# An antibody Fv against a Neisseriaceae HMA domain

The surface covered by this antibody Fv was built mostly of β-strands and their adjoining loops, and included the amino terminus of the target, an HMA domain-containing protein from Neisseriaceae. It offered exposed backbone alongside a mixture of polar and hydrophobic side chains. All structures and binding outcomes described here were computed rather than measured.

Target sequence: MSQSKMTITGLSNKADADKVAENTASVVGVKFVNVNYEQGFAIITHGDDFDAEAFKAAVNNLGFTAA

Starting antibody: VH: QVQLPESGPRLVKPSETLSLTCSVSGESINSGKTEWTWIRQHPGKGLEWIGNIFDSENPDYSPSLKTRLTISIDTSKNQFYLRLNSATAADTAVYYCARDGFIFDDDDGQNAYDAVWGQGTTVTVSS VL: DIVMTQSPLSLPVTPGEPASISCRSSQSLLSGNVTPPLDWYLQKPGQSPQLLIYLVDLRASGVPDRFSGSGSGTYFTLKISRVEAEDVGVYYCMQESSSTNTFGQGTKVEIK

This is the structural model for those sequences.
Amino acid sequence: MSQSKMTITGLSNKADADKVAENTASVVGVKFVNVNYEQGFAIITHGDDFDAEAFKAAVNNLGFTAA
Amino acid sequence: QVQLPESGPRLVKPSETLSLTCSVSGESINSGKTEWTWIRQHPGKGLEWIGNIFDSENPDYSPSLKTRLTISIDTSKNQFYLRLNSATAADTAVYYCARDGFIFDDDDGQNAYDAVWGQGTTVTVSS
Amino acid sequence: DIVMTQSPLSLPVTPGEPASISCRSSQSLLSGNVTPPLDWYLQKPGQSPQLLIYLVDLRASGVPDRFSGSGSGTYFTLKISRVEAEDVGVYYCMQESSSTNTFGQGTKVEIK
């Protein structure tokens, strides 16, 4: 099991962070997601089958920008 | 605070099994959020990753040790273990257990990553 | 198996001056456009290793801001903006981007 970091812009508050975490939890390979809205990133704990592009798409669909 | 004392025999004879215990205190080993790791350091050398285990799931092993290596967990004793079969002098090292710190998000949006290592235990393999 | 190669292996420093250590991986650590799990550890003389930097550029709790990390792909750097006497020891990079983890061979930092 591993961790990865993804930069996310457009986060303003804890509610935005919670929305990202809630809507990305079902992405393939994700175990859990920690979102830091103040520094603008998510830390993803995941397996080897992690679908990073699906994660990025889920974030973008919420109106934030995943780098 | 989380503490990870290593214990086990300090002297192991060649061909015998090297067995170590890491006793976890200050945290439940069955949290579902942490990885428990064995690392060793040969005399005068750098760090070598041995393997890890995520709660009670199957462990990941260093390819060079895989055929001799077993890492296991006992959640009722809050311990995890290293067994290295067919020991040789090349297995002489300081052995560390470690907790891979996962990010914990407090409600103020801060993340903290704490990796905690044991103090290490020296194991000598000789006749 | 991903090999991590550090440079330099020995780094004599003068207190107050900057220092830089590099770590190169034998293959790209990128995983789907995310920051890879590349960490930096310091082992001070007679002590267990302690985490300095994780995920390339995040400082661990309690680590002074004179330590910074950067890099991507196959090339990663740890910088100390102003070396202090307490910074002596052996620095290791480590990758966790596969099912196996790999340490670099270490960089010994000492006061000259």

Numbering runs sequentially along each chain and follows no antibody scheme. Antibody residues are labelled heavy-chain or light-chain, and the residues they contacted belong to the target. Each mutant was made from, and compared with, the best design so far.

## Heavy-chain Asp105Asn + light-chain Pro37Tyr

Heavy-chain Asp105, in CDR-H3, had no stable contact, while light-chain Pro37, in CDR-L1, grazed target Ser2 and Gln3. With these mutations, predicted affinity fell, and the starting design was retained. The mutant could not be placed reliably on the target, so no contacts explained the loss.

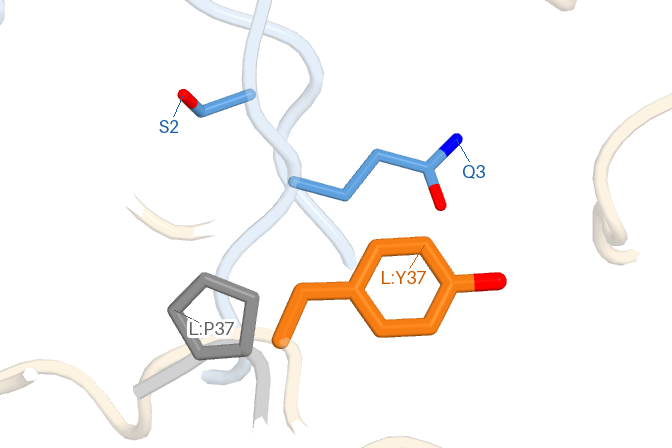
Light-chain Pro37Tyr is shown near target Ser2 and Gln3, with the old side chain gray, the new one orange and target residues blue. Only one of the repeated predictions is pictured each time, with dashes for its possible hydrogen bonds; some don't hold up in repeat predictions, and the text doesn't count them.

## Heavy-chain Lys33Arg + light-chain Pro37Ala

Heavy-chain Lys33, in CDR-H1, rested against target Phe32, and light-chain Pro37 lay at the edge of Ser2 and Gln3. Put simply, the mutant was predicted to stick more tightly, and it became the best design so far.

Heavy-chain Arg33 kept the Phe32 contact. Light-chain Ala37 packed against Gln3 and formed a backbone-to-backbone hydrogen bond with it, while heavy-chain Phe54 gained contact with Phe32 and light-chain Leu55 with Gln3. Proline lacks an amide hydrogen, so replacing it may have let the loop pair with the target strand, although the arginine could also have contributed.

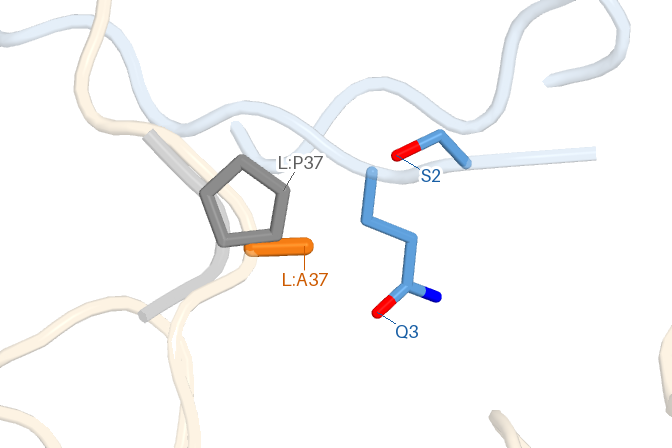
Light-chain Pro37Ala is shown beside target Ser2 and Gln3.

## Heavy-chain Phe102Leu + Gly109Leu

In CDR-H3, Phe102 lay against target Ile43, and the Gly109 backbone was hydrogen-bonded to Asn36. The predicted effect on binding was about neutral, and neither mutation was kept. Heavy-chain Leu102 met Gln3 instead, Leu109 covered Asn34, Val35 and Asn36 without the hydrogen bond, and Phe54 left target Lys31. Gains and losses may have cancelled.

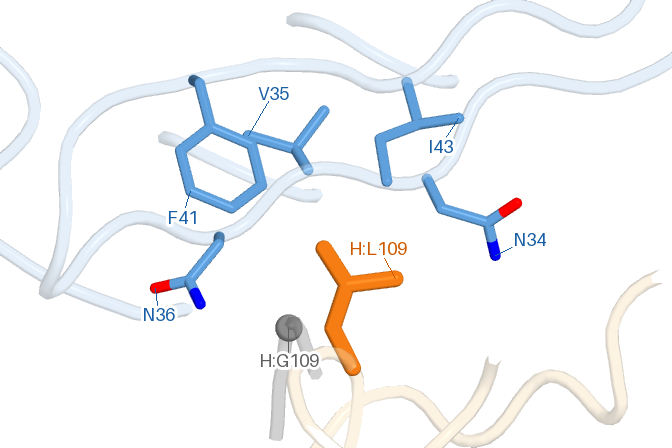
Heavy-chain Gly109Leu is shown with target Asn34, Val35, Asn36, Phe41 and Ile43, the old binder laid onto the new pose.

## Heavy-chain Asp108Trp + light-chain Ser98Gly

Heavy-chain Asp108 brushed target Glu38, and light-chain Ser98, in CDR-L3, brushed Met1, Ser2 and Asp48. The pair left predicted affinity essentially unchanged and was set aside. The tryptophan only skimmed Val35, Asn36 and Tyr37, the glycine stayed near Asp48, and heavy-chain Asp60 lost a hydrogen bond to the Met1 backbone. A large aromatic ring probably offered little where it remained unburied.

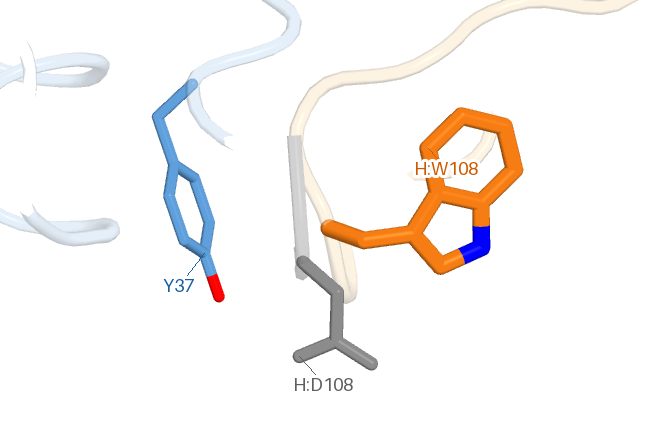
Heavy-chain Asp108Trp is shown near target Tyr37.

## Light-chain Val34Leu + Glu96Ala

Val34, in CDR-L1, sat against target Ser4 and Met6, while Glu96, in CDR-L3, made a backbone hydrogen bond to Ser2. When both were replaced, predicted binding went up, and this mutant became the best design so far.

Light-chain Leu34 kept both contacts and also reached Phe50, plausibly because its longer side chain covered more of the hydrophobic patch. Light-chain Ala96 preserved the hydrogen bond, which needed no carboxylate. Shedding a charge that is costly to desolvate may have helped as well.

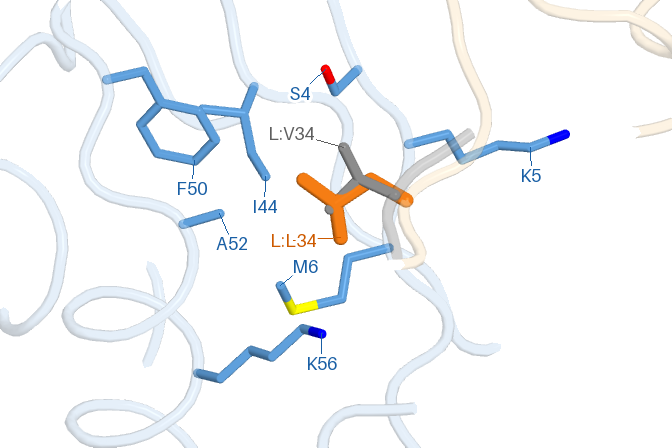
Light-chain Val34Leu is shown among target residues including Ser4, Met6 and Phe50.

## Heavy-chain Phe102Ile + light-chain Ala37Asn

Heavy-chain Phe102 now contacted target Met1, Gln3 and Thr45, and light-chain Ala37 paired with the Gln3 backbone. The predictions marked this mutant as probably a worse binder, and it was dropped.

The asparagine kept the backbone bond and packed against Gln3, but the isoleucine barely reached Gln3. Heavy-chain Glu35 gained contact with Met1. Since leucine at heavy-chain 102 had been tolerated in another pairing, isoleucine's β-branched shape or the larger, polar side chain at light-chain 37 may have been responsible.

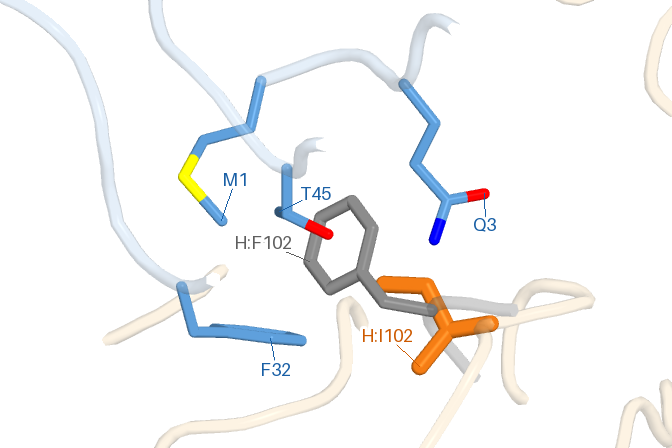
Heavy-chain Phe102Ile is shown with target Met1, Gln3, Phe32 and Thr45.

## Heavy-chain Ile103Val + Asp107Ser

Both CDR-H3 residues made only glancing contacts, Ile103 with target Gln3, Asn34 and Ile43, and Asp107 with Val35. With these mutations, predicted affinity stayed about where it was, and neither was adopted. The valine remained loosely beside Asn34 and Ile43, the serine had no persistent partner, and heavy-chain Glu35 settled against Met1. There was apparently little to lose in this pose.

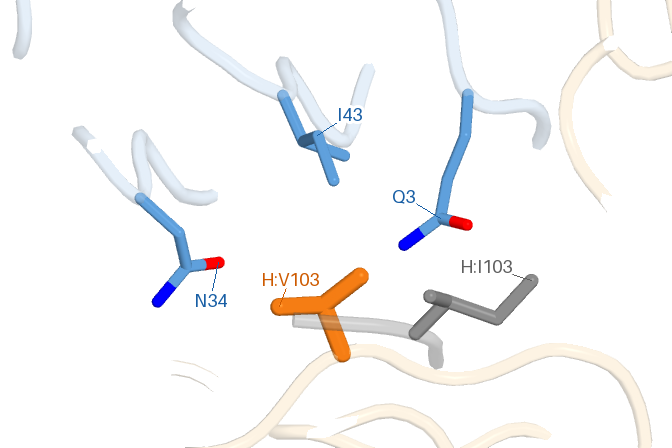
Heavy-chain Ile103Val is shown near target Gln3, Asn34 and Ile43.

## Heavy-chain Ile103Glu + Phe104Pro

Ile103 lightly touched target Gln3, Asn34 and Ile43, and its CDR-H3 neighbour Phe104 rested on Asn34. In short, the mutant was predicted to stick much as before, and it was not pursued.

Neither new residue held a contact, and light-chain Ala96 lost its bond to Ser2. Rearrangements may have compensated: heavy-chain Phe54 moved from Phe32 to Thr45, heavy-chain Phe102 moved from Gln3 to Phe32, and heavy-chain Glu35 met Met1.

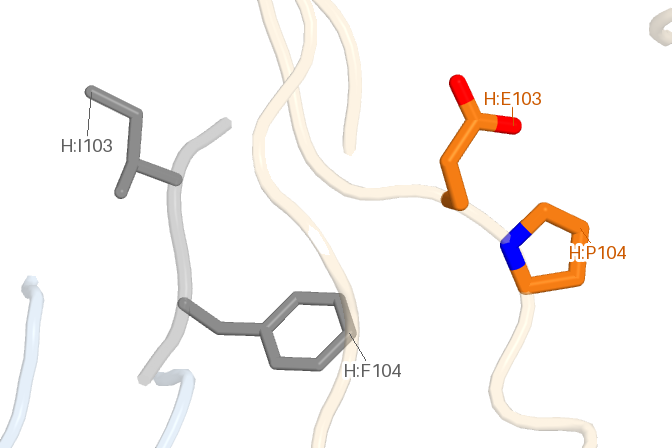
Heavy-chain Ile103Glu + Phe104Pro is shown with the old binder laid onto the new pose and no target residue close enough to draw.

## Heavy-chain Ile103Leu + light-chain Leu55Pro

Heavy-chain Ile103 was loosely engaged with target Gln3, Asn34 and Ile43, whereas light-chain Leu55, in CDR-L2, spanned Gln3, Ser4, Lys5 and Ile43. The predicted effect on binding was negative, and the pair was discarded.

The pose shifted. Heavy-chain Leu103 lay along Asn34, Val35 and Asn36, with a backbone bond to Asn34. Light-chain Pro55 made a backbone bond to Lys5 but packed only against Lys5 and Ile43, and other contacts with Ser2 and Gln3 disappeared. A weaker hold on the amino-terminal strand may have outweighed the gains in CDR-H3.

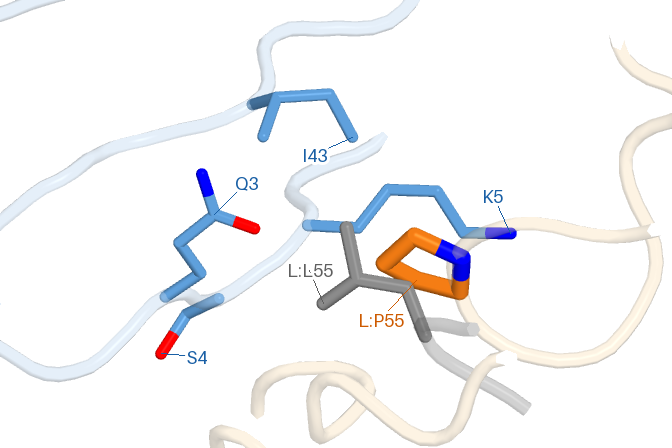
Light-chain Leu55Pro is shown with target Gln3, Ser4, Lys5 and Ile43.

## Light-chain Thr35Lys + Ala37Phe

These CDR-L1 residues both paired with the target backbone, Thr35 at Lys5, whose side chain it also touched, and Ala37 at Gln3. Together the mutations lowered predicted affinity sharply and were rejected.

Light-chain Lys35 kept its contacts but placed a positive charge beside target Lys5. The phenylalanine lay against Gln3 and Ile43 without the backbone bond, and light-chain Leu55 lost Gln3 and Ser4. Crowding was a plausible cause, consistent with the earlier tyrosine and asparagine mutants at light-chain 37, and charge repulsion may have added to it.

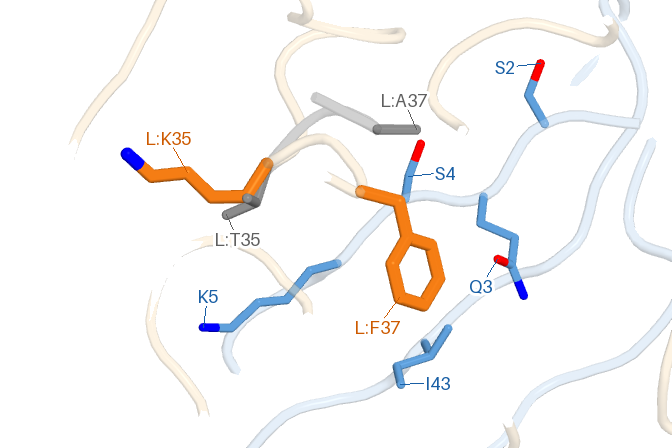
Light-chain Thr35Lys + Ala37Phe is shown with target Ser2, Gln3, Ser4, Lys5 and Ile43.

## Heavy-chain Glu35Tyr + light-chain Ser31Lys

Heavy-chain Glu35, in CDR-H1, was hydrogen-bonded to the backbone of target Met1. Light-chain Ser31, in CDR-L1, skirted Ser4, Phe50 and Ala52. Once the mutations were applied, computed binding went up, making this the best design so far.

The tyrosine packed against Met1, Lys31 and Thr45, while the lysine lay loosely near His46, Gly47 and Asp48. Heavy-chain Asp100, Ile103 and Asn111 gained contacts with Met1, Asn34 and Asn36, respectively, although heavy-chain Phe102 left Gln3 and light-chain Ala96 lost its Ser2 bond. The ring probably filled space that glutamate could not, and the lysine may have benefited from the nearby negative charge of Asp48.

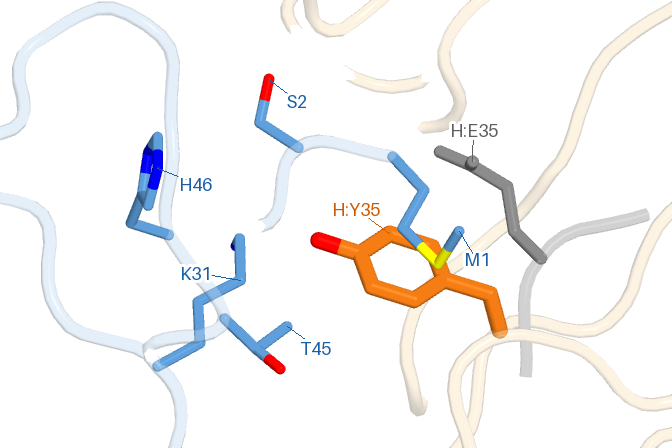
Heavy-chain Glu35Tyr is shown with target Met1, Ser2, Lys31, Thr45 and His46.

## Heavy-chain Tyr35Phe + light-chain Ala96Glu

Heavy-chain Tyr35 bridged target Met1, Lys31 and Thr45. Light-chain Ala96 now rested on Met1 and paired with the Gln3 backbone. This mutant was modelled as a probably weaker binder and was not kept.

The phenylalanine held Met1 and Thr45 but exchanged Lys31 for Ser2 and Gln3. The restored glutamate only grazed Ser2 and Gln3, and light-chain Ser99 lost its backbone bond to Met1. Glutamate may have fitted poorly against the target's terminus, but the missing tyrosine hydroxyl could also have mattered.

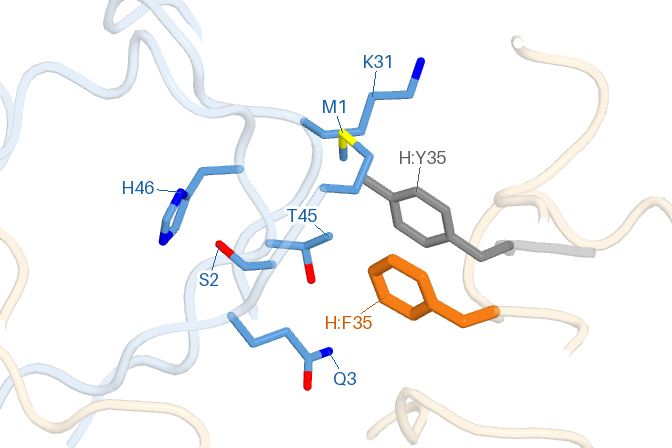
Heavy-chain Tyr35Phe is shown with target Met1, Ser2, Gln3, Lys31, Thr45 and His46.

## Heavy-chain Ile103Val + Phe104Tyr

Ile103 now packed against target Asn34 and Ile43 and made a backbone bond to Asn34, which Phe104 only brushed. With these mutations, predicted affinity fell, and both were dropped.

The valine kept the packing but not the bond, and the new tyrosine found no lasting contact. Heavy-chain Tyr35 also lost target Lys31. Valine had been tolerated earlier, so either position 103 mattered more once engaged or the accompanying tyrosine carried the cost.

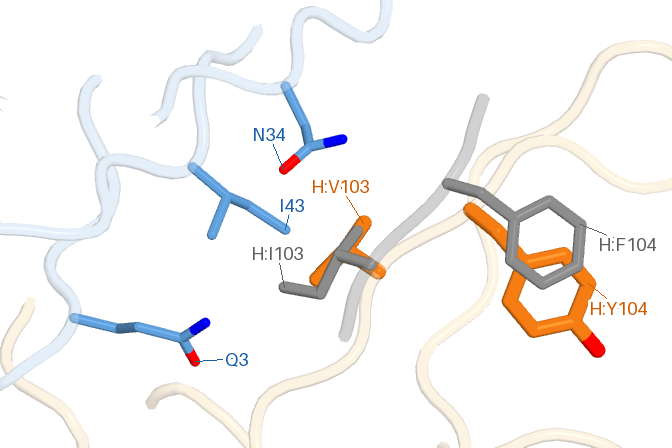
Heavy-chain Ile103Val + Phe104Tyr is shown near target Gln3, Asn34 and Ile43.

## Heavy-chain Asn111Pro + light-chain Ala96Ser

Heavy-chain Asn111, in CDR-H3, hydrogen-bonded to target Asn36 and lay against it and Ile43. Light-chain Ala96 held Met1 and the Gln3 backbone. Put simply, the mutant was expected to stick less tightly, and it was set aside.

The proline touched Asn34, Val35 and Asn36 without a hydrogen bond, and the serine's backbone bonded to Ser2 instead of Gln3. Heavy-chain Tyr35 traded Lys31 and Thr45 for bonds to the Met1 and Ser2 backbone. The new polar contacts apparently did not repay those lost.

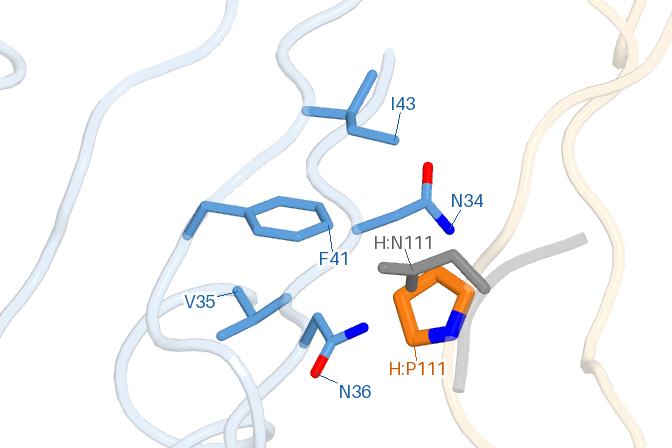
Heavy-chain Asn111Pro is shown with target Asn34, Val35, Asn36, Phe41 and Ile43.

## Heavy-chain Gly109Asn + light-chain Thr35Trp

Heavy-chain Gly109 hovered near target Asn36 and Tyr37, while light-chain Thr35 touched Lys5 and paired with its backbone. The predicted effect on binding was strongly negative, and the mutant was discarded.

The asparagine remained peripheral. The tryptophan still touched Lys5, but a backbone bond to Ser4 replaced the pairing, and heavy-chain Tyr35 lost Lys31 and Thr45. Both mutants that enlarged light-chain Thr35 had fared very poorly, whereas heavy-chain 109 had accepted leucine, suggesting that bulk beside the target strand was the likelier problem.

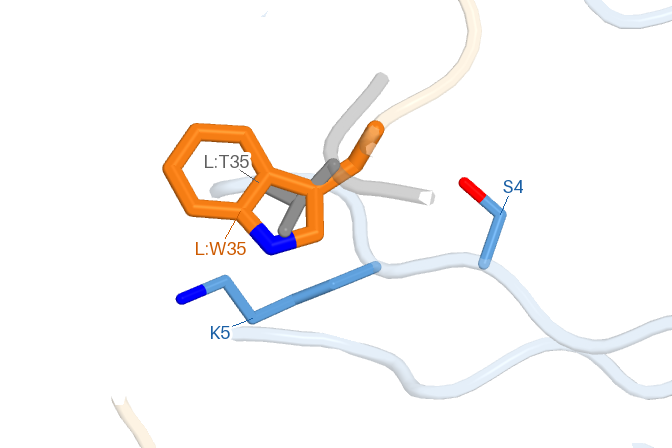
Light-chain Thr35Trp is shown beside target Ser4 and Lys5.

## Light-chain Leu34Ile + Tyr54Ile

Leu34 covered target Ser4, Met6 and Phe50, and the framework residue Tyr54 just reached Ile43. These mutations lowered predicted affinity and were not adopted.

Light-chain Ile34, like the original valine, missed Phe50, suggesting that β-branched side chains lacked leucine's reach here. Light-chain Ile54 had no stable contact. Heavy-chain Tyr113 gained Ile43, but heavy-chain Glu57 lost its salt bridge to target Lys31, so the changes were not purely local.

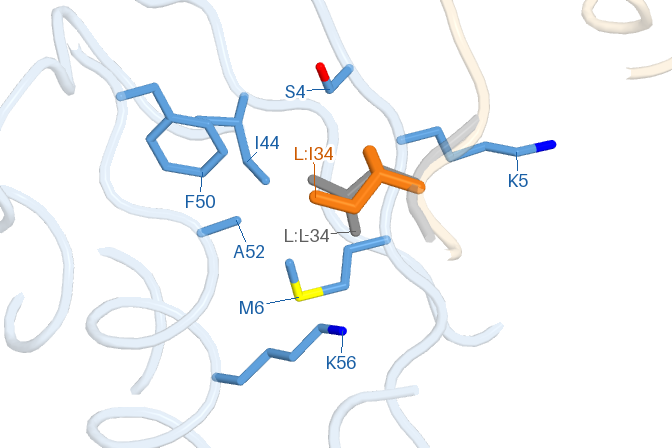
Light-chain Leu34Ile is shown among target residues including Ser4, Met6 and Phe50.

## Heavy-chain Arg33Glu + light-chain Asp57Phe

Heavy-chain Arg33 lay on target Phe32, and light-chain Asp57, in CDR-L2, formed a salt bridge with Lys5. When both were replaced, predicted binding went down, and the best design so far was retained.

The glutamate still touched Phe32, but the new phenylalanine found no partner. The salt bridges to target Lys5 and, from heavy-chain Glu57, to Lys31 both vanished, probably costing more than new hydrogen bonds from heavy-chain Asn52 and Asn58 returned. Glutamate also could not offer an aromatic ring the cation–π attraction available to lysine or arginine.

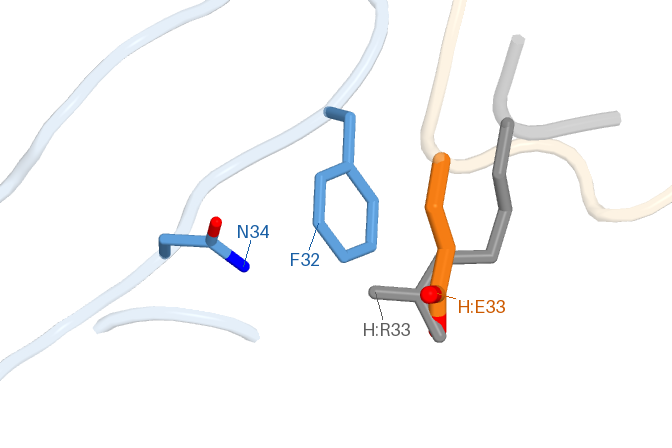
Heavy-chain Arg33Glu is shown with target Phe32 and Asn34.

## The final design

The best design overall combined heavy-chain Lys33Arg + Glu35Tyr with light-chain Ser31Lys + Val34Leu + Pro37Ala + Glu96Ala. Its interface was modelled with confidence, and it was predicted to bind far better than the starting antibody.

Final sequence: VH: QVQLPESGPRLVKPSETLSLTCSVSGESINSGRTYWTWIRQHPGKGLEWIGNIFDSENPDYSPSLKTRLTISIDTSKNQFYLRLNSATAADTAVYYCARDGFIFDDDDGQNAYDAVWGQGTTVTVSS VL: DIVMTQSPLSLPVTPGEPASISCRSSQSLLKGNLTPALDWYLQKPGQSPQLLIYLVDLRASGVPDRFSGSGSGTYFTLKISRVEAEDVGVYYCMQASSSTNTFGQGTKVEIK

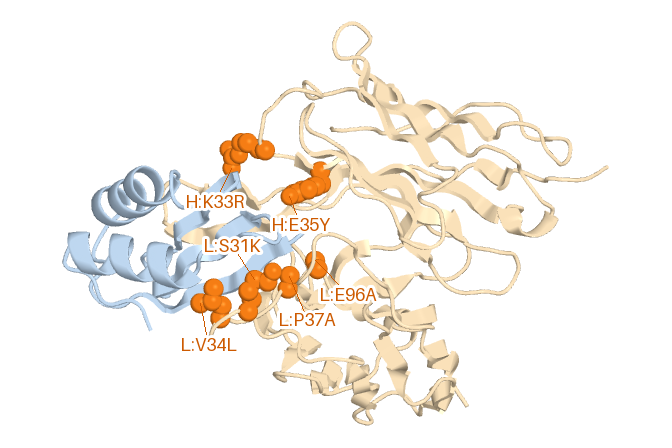
The final complex is shown with the target pale blue, the binder pale orange and the side chains that differ from the start as orange spheres.

## What the target wanted from a binder

Because the mutations came in pairs, preferences at single positions remained inferences. The predictions chiefly favored close backbone pairing with the target's amino-terminal strand. Compact side chains suited this role: light-chain Thr35 opposite Lys5, and light-chain Ala37 and Ala96 at Gln3, supported by the CDR-L3 serines around Met1 and Ser2.

Larger side chains were favored where they had a surface to cover: light-chain Leu34 on Met6 and Phe50, light-chain Leu55 across Gln3 to Lys5 and Ile43, and heavy-chain Tyr35 among Met1, Lys31 and Thr45. Acidic residues at light-chain 57 and heavy-chain 57 matched target Lys5 and Lys31. Heavy-chain Arg33 covered Phe32, while heavy-chain Ile103 and Asn111 secured Asn34, Asn36 and Ile43.

The predictions argued against bulk at light-chain 35 and 37, β-branching at light-chain 34, glutamate or serine at light-chain 96, proline at light-chain 37 or 55 or heavy-chain 111, and loss of the salt bridges. Mutations at heavy-chain 107 to 109, on the rim of the interface, brought no predicted gain.